# Editing a minibinder against a sensory transduction regulator

The starting design was a 74-residue minibinder that rested three helices and a strand against its target, a sensory transduction regulator from Eubacteriales.

Target sequence: MEETKQRVLACMADVIKQNGFRTEFFDGKDGNPAMTRVELVKQGKVQQDVIIDMWFPPAKMAREETALFQMHATLLQIDPKGMERNLPELKRAIFYSNNFCTIGQFGLYEEDGVIYMRHNIVLNMQDDLERMVTDICDYFSLMLSGIQRFVDALAQIAMGAANIEVAKEMDLLPNI

Starting design: MSILDELLYEYAKAMRSGDDSDEAISILKMIREFLREQGITDFFLGIDKNGKPVVLPVNSEEQTEFMKDFRERR

A model of the two together, with the target as the first chain:
Amino acid sequence: MEETKQRVLACMADVIKQNGFRTEFFDGKDGNPAMTRVELVKQGKVQQDVIIDMWFPPAKMAREETALFQMHATLLQIDPKGMERNLPELKRAIFYSNNFCTIGQFGLYEEDGVIYMRHNIVLNMQDDLERMVTDICDYFSLMLSGIQRFVDALAQIAMGAANIEVAKEMDLLPNI
Amino acid sequence: MSILDELLYEYAKAMRSGDDSDEAISILKMIREFLREQGITDFFLGIDKNGKPVVLPVNSEEQTEFMKDFRERR
Repeated sequence: MEETKQRVLACMADVIKQNGFRTEFFDGKDGNPAMTRVELVKQGKVQQDVIIDMWFPPAKMAREETALFQMHATLLQIDPKGMERNLPELKRAIFYSNNFCTIGQFGLYEEDGVIYMRHNIVLNMQDDLERMVTDICDYFSLMLSGIQRFVDALAQIAMGAANIEVAKEMDLLPNI
Repeated sequence: MSILDELLYEYAKAMRSGDDSDEAISILKMIREFLREQGITDFFLGIDKNGKPVVLPVNSEEQTEFMKDFRERR
């Protein structure tokens, strides 16, 4: 089980790196879990660096051959005290954006001031490794599309530079 | 104060009122048209360290410097 998890993460790092992304595999040590970290440089008009972490969070699974796989993107971190005035509009914008996500969800760790996008996948760890990696790559591509579509709106609303209606006017949010 | 500075001031004022998105959008359209006349069609709105809105043309040195400062600001 743990050996297979590390093989999946290492293989994901290799495939993503071969596709031109800045990627690093960490095999876990000193109480830290194994993970693959991808850096998306200068996303959107705001040119925001986005960090995606891939890992297997602890979870009690109904079937012992399965594991929970997570992709967690940190889009932006802002001092939560500097963001208090903008929080109601940012929360509405996150909720609105989630109506348009094919996979994953945007969210906010409010006490940390972290805007994130997260997606979880249940994997059968006895499956073929290449099939698992191919499936994860498809989810990764869909997650990238969501980040690229919404990062500008969420960043500007979090700063207080826009509200939802302004973001729609600037075509940073769907106008429906 | 320049024309753009006056528009940005009025935009910030409309944004702070919170209940008048129509006024903020009207001012944004004026900013966009002014910038278009200057040859700027792709830009990013930011808030500087003093809380003032700024216009940052995409891929400009001004944007690069702003994002460095913003990342260091807490």

The binder's first two helices lay against the target stretch from Ala161 to Met170, and its first strand made a backbone hydrogen bond to target Gln156. Its third helix reached target Lys45, Gln47, Leu76, Ile78 and Met159. All structures and binding effects described here were computed, not measured. Each mutant was compared with the reference, meaning the best design up to that point.

## R74E

R74E was predicted to leave binding essentially unchanged. Arg74, at the binder's C terminus, only grazed target Gln77 and Asp79, and the glutamate grazed Asp79 alone. Such light contact may explain why reversing the charge mattered little. The starting design remained the reference.

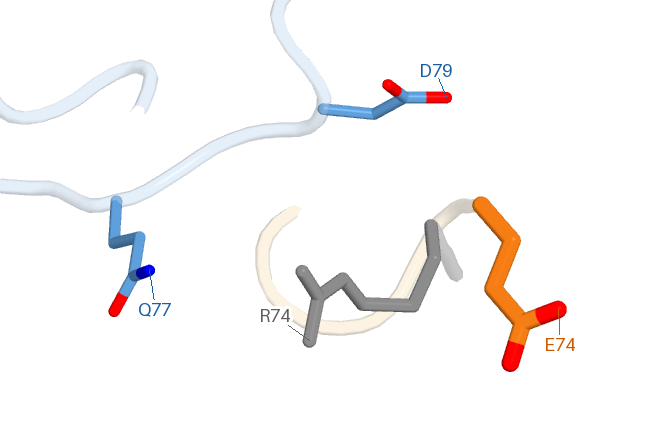
R74E beside target Gln77 and Asp79, with the old side chain gray, the new one orange and target residues blue. Each close-up shows one of several predicted models, with close polar atoms joined by dashes; the text goes by what most predictions agree on, which may be fewer bonds.

## A24I and K29R

A24I with K29R gave a better predicted binder, and both edits were kept. In helix 2, Lys29 had scarcely reached target Glu169, whereas arginine formed a salt bridge with it. Ala24 had brushed target Val166, and isoleucine brushed Asn163 too. Binder Leu28 and Phe43 gained packing on target Val166 and Met170, respectively, while binder Ser21 lost its hydrogen bond to Asn163. The salt bridge was a plausible cause, but neither edit was tested alone.

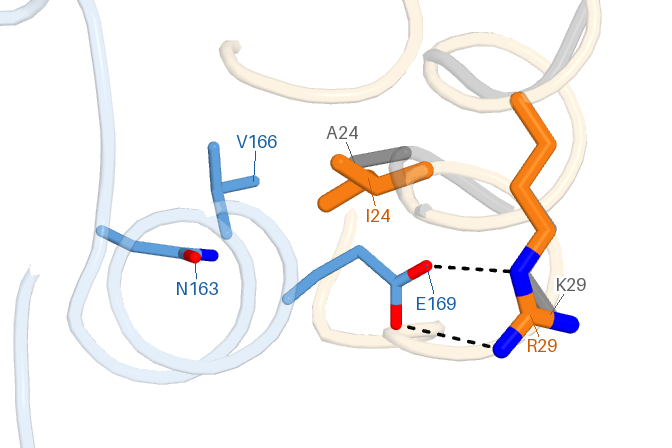
A24I and K29R with target Asn163, Val166 and Glu169.

## F66Y and R74D

The computed outcome of F66Y and R74D was a loss of binding strength, and the pair was discarded. Either ring at position 66 in helix 3 lay against target Met159. Arg74 now rested on target Gln77 in the reference, but the short aspartate gave up that contact and only skimmed target Asp79, another acid. Lost packing or charge repulsion may have contributed.

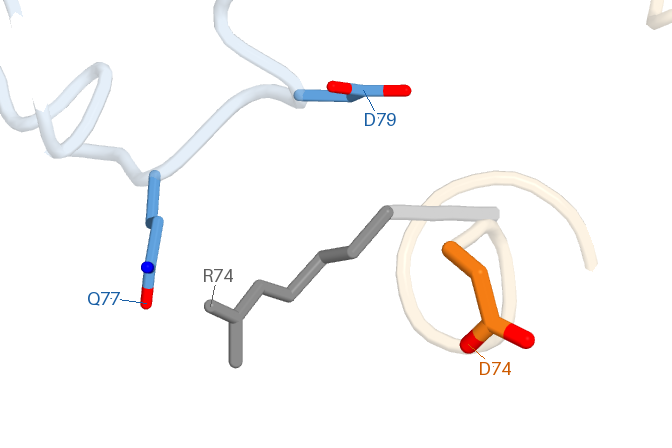
R74D with target Gln77 and Asp79.

## F44I

The F44I mutant was predicted to bind more tightly than the reference, which it replaced. In strand 1, Phe44 had packed against target Val46 and Gln156. Isoleucine retained both and added Lys45, suggesting that a branched aliphatic side chain fitted this spot better than a flat ring.

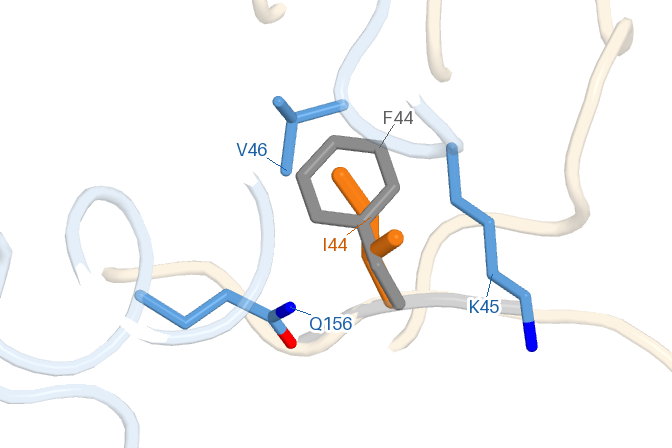
F44I with target Lys45, Val46 and Gln156.

## M15V and V58R

With M15V and V58R in place, predicted binding was far weaker, and neither was retained. Met15 in helix 1 had covered target Ala162 and Asn163, but the shorter valine merely grazed Gly160. Loop position 58 leaned on target Lys45 before and after, although arginine brought a like charge to it. Binder Ile47 also lost its packing on target Gly160, as did binder Met67 on target Val46 and Met159. Either shortened reach or repulsion could have been responsible.

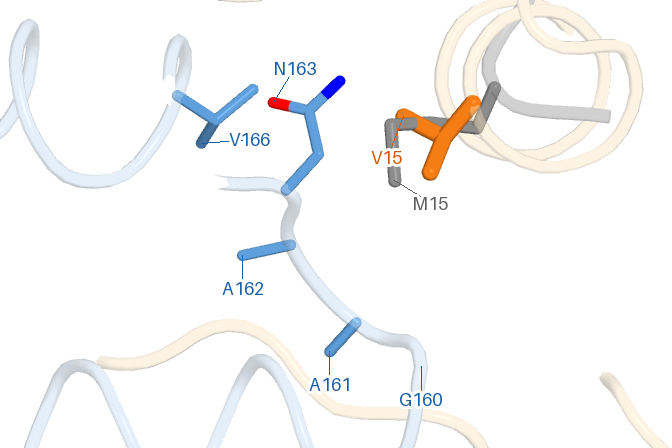
M15V with target Gly160 to Asn163 and Val166.

## M15L and I44V

Taken together, M15L and I44V appeared neutral for computed binding, so the reference stood. Leucine preserved methionine's contacts with target Ala162 and Asn163 and added Ala161, while valine kept all of isoleucine's partners. Binder Met67 again came away from target Val46 and Met159, so that loss alone probably did not explain the previous mutant's large drop.

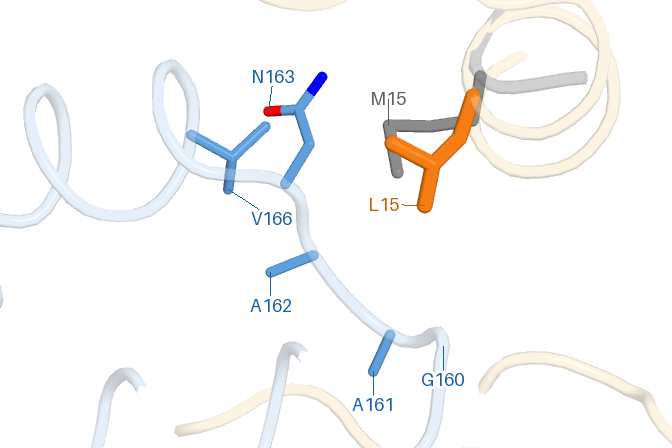
M15L with target Gly160 to Asn163 and Val166.

## D42E and L45I

D42E and L45I were predicted to weaken binding and were dropped. Glutamate at loop position 42 maintained the salt bridge to target Lys45 but no longer packed against it. Isoleucine at strand position 45 kept the backbone hydrogen bond to target Gln156 but lost leucine's contact with Met170. Binder Ile47 also slipped off target Gly160. Poorer packing seemed the likely cost, though it could not be assigned to one edit.

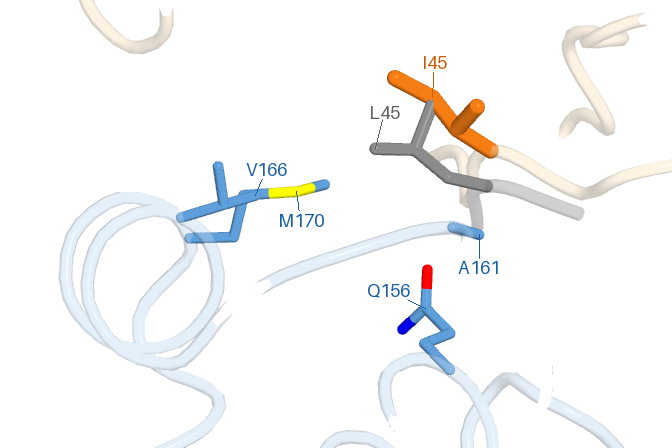
L45I with target Gln156, Ala161, Val166 and Met170.

## Q63N and F66Y

Q63N with F66Y brought no clear change in predicted binding, and neither was adopted. In helix 3, asparagine preserved glutamine's hydrogen bond to the backbone of target Lys45 but lost the packing on Gln47. Tyr66, like phenylalanine, lay on target Met159. Its tolerance here hinted that R74D had caused the earlier pair's loss.

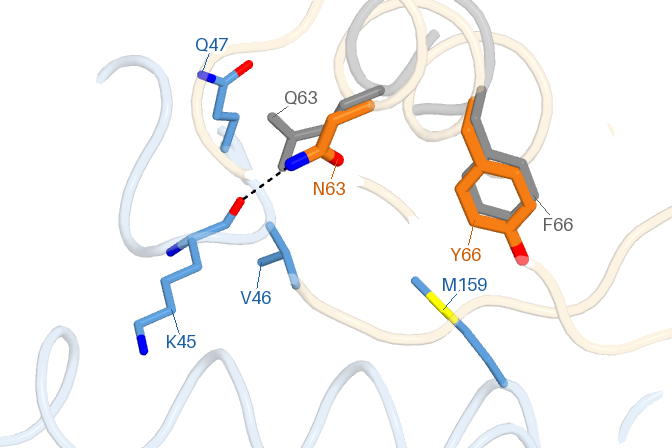
Q63N and F66Y with target Lys45, Val46, Gln47 and Met159.

## L28Y and F70Y

The modelled outcome of L28Y and F70Y was improved engagement, and this mutant became the reference. Tyr28 in helix 2 covered target Val166, Glu169 and Met170, as leucine had. In helix 3, Tyr70 stayed on target Met159 but exchanged Leu76 and Ile78 for packing on Asp79 and a hydrogen bond to its backbone, which phenylalanine's side chain cannot make.

Binder Arg73 also gained packing and a salt bridge with Asp79. These additions may have outweighed the packing lost by binder Asp42, Phe43 and Met67.

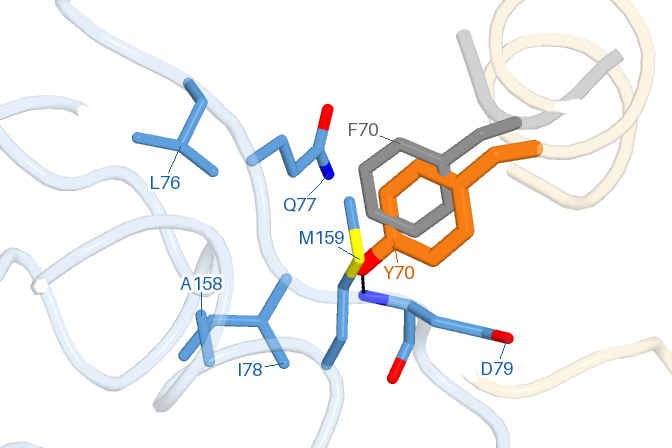
F70Y with target Leu76 to Asp79, Ala158 and Met159.

## M15L and S21N

The mutant carrying M15L and S21N was computed to bind more tightly than the reference, and both edits went forward. Leu15 again added contact with target Ala161. Ser21 in helix 2 had hardly touched target Glu165, whereas the longer asparagine packed against it and hydrogen-bonded to Asn163. Binder Arg16, however, came close to the like-charged target Arg85. Since M15L had earlier belonged to a neutral pair, S21N seemed the likelier contributor, although it was never isolated.

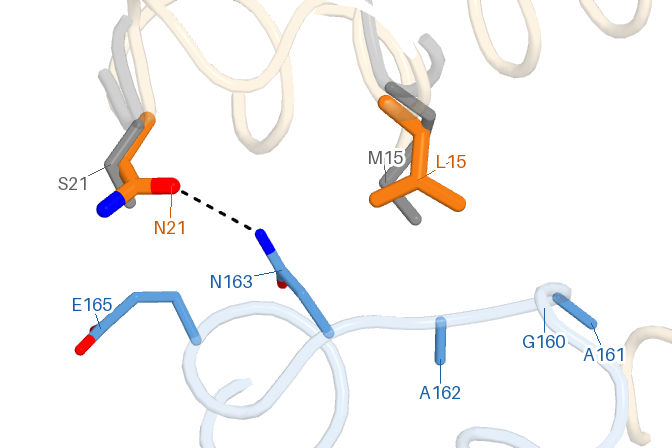
M15L and S21N with target Gly160 to Asn163 and Glu165.

## D5E and D48T

With D5E and D48T in place, expected binding was about the same, and the reference was retained. Neither position, in helix 1 and strand 1 respectively, held a steady target contact before or after. Binder Tyr70 lost a hydrogen bond to the backbone of target Gln77 without evident cost.

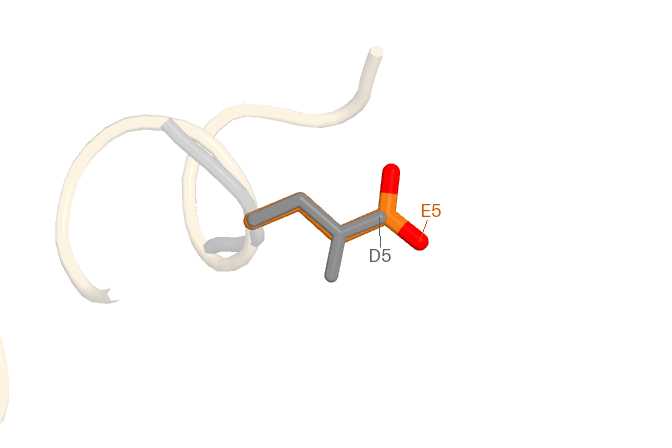
D5E, with no target residue near enough to be drawn.

## I47V, P53L and Q63L

As a group, I47V, P53L and Q63L appeared to favor binding in the model, and all were kept. Val47 retained isoleucine's contacts with target Gly160 and Ala161 and added Met159. Leu53 in strand 2 brushed that same target loop, where proline had made no lasting contact. Leu63 only skimmed target Lys45 to Gln47, giving up glutamine's hydrogen bond and packing.

Binder Asn59 and Tyr70 lost hydrogen bonds to target Gln47 and Gln77, respectively, while binder Leu45 and Tyr70 gained packing on target Met170 and Ile78. Better nonpolar fit may have more than repaid the lost bonds.

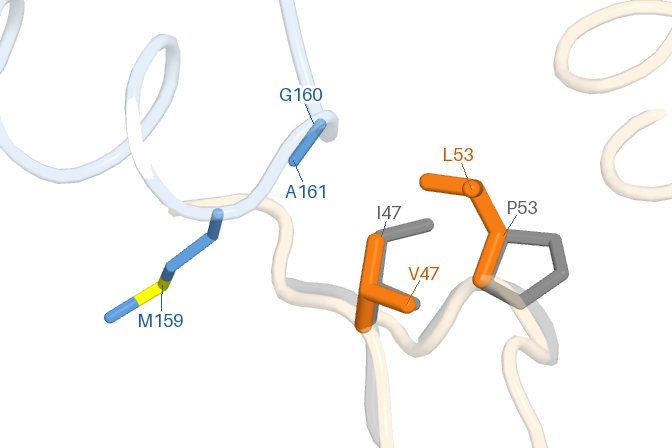
I47V and P53L with target Met159, Gly160 and Ala161.

## N50D and L53V

N50D and L53V left predicted binding about unchanged and were not carried forward. Loop position 50 had no stable target contact with either side chain. Valine lost leucine's faint touch on target Gly160 and Ala161, suggesting that it had counted for little.

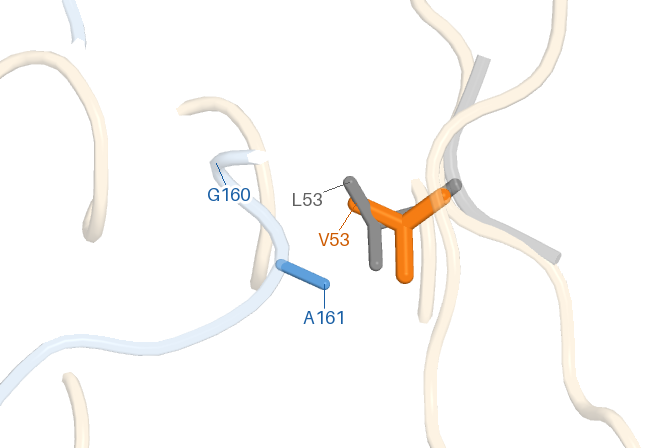
L53V with target Gly160 and Ala161.

## Y11M and V47H

Y11M with V47H made a worse binder by prediction, and both were rejected. In helix 1, methionine still rested on target Val166 but lost tyrosine's hydrogen bond to the Ala161 backbone. His47 gained a hydrogen bond to the backbone of target Met159, yet kept only Gly160 among valine's packing partners. Binder Leu45 also left target Met170. The new bond apparently failed to offset these losses.

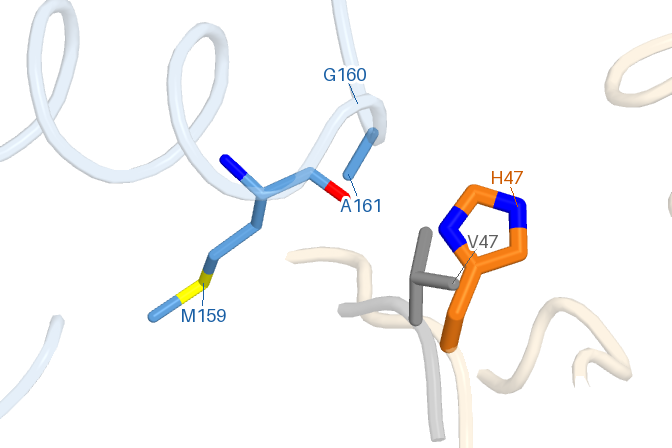
V47H with target Met159, Gly160 and Ala161.

## R32M and I44L

The predicted outcome of R32M and I44L was no appreciable change, so the reference stayed. Methionine in helix 2 gave up Arg32's salt bridge to target Glu169 and found no steady partner, while Leu44 matched isoleucine's contacts. Binder Arg29, Leu45 and Val47 lost packing on target Glu169, Met170 and Met159, respectively. The contacts did not explain why these losses were tolerated.

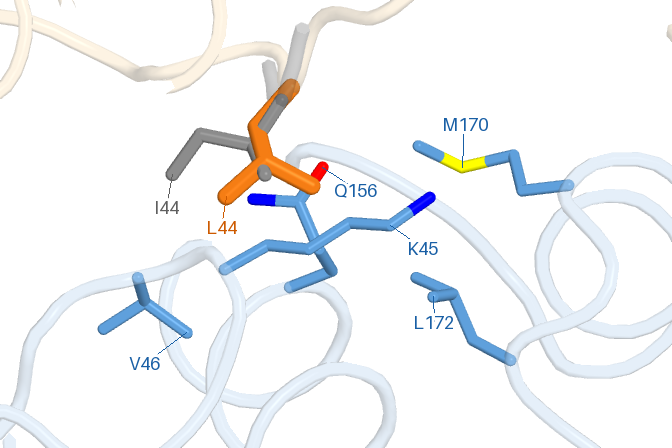
I44L with target Lys45, Val46, Gln156, Met170 and Leu172.

## The final design and the target's preferences

The best design combined M15L, S21N, A24I, L28Y, K29R, F44I, I47V, P53L, Q63L and F70Y. It was predicted to bind far better than the starting design, with a confidently modelled interface.

Final design: MSILDELLYEYAKALRSGDDNDEIISIYRMIREFLREQGITDFILGVDKNGKLVVLPVNSEELTEFMKDYRERR

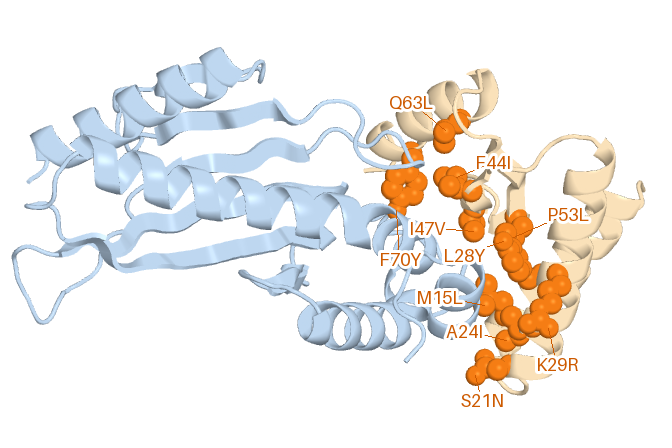
The final complex, with the target pale blue, the binder pale orange and side chains that differ from the start as orange spheres.

The predictions favored close packing around target Met159 to Asn163, supplied by binder Tyr11, Leu15 and Val47, with hydrogen bonds from Tyr11 and Asn21. Along the adjoining target helix, they favored binder Ile25 and Tyr28 over Val166, binder Leu45 on Met170, and arginine at binder position 29 opposite Glu169. Binder position 44 did better with an aliphatic side chain than with phenylalanine, the only gain traced to a single edit. Binder Tyr70 and Arg73 supplied polar partners for target Asp79.

The predictions disfavored mutants with valine at binder position 15, arginine at 58, glutamate at 42, isoleucine at 45, methionine at 11, histidine at 47 or aspartate at 74, although each was tested only in a pair. Most of those pairs loosened packing on target Met159 to Ala161, which made that patch the one most worth protecting.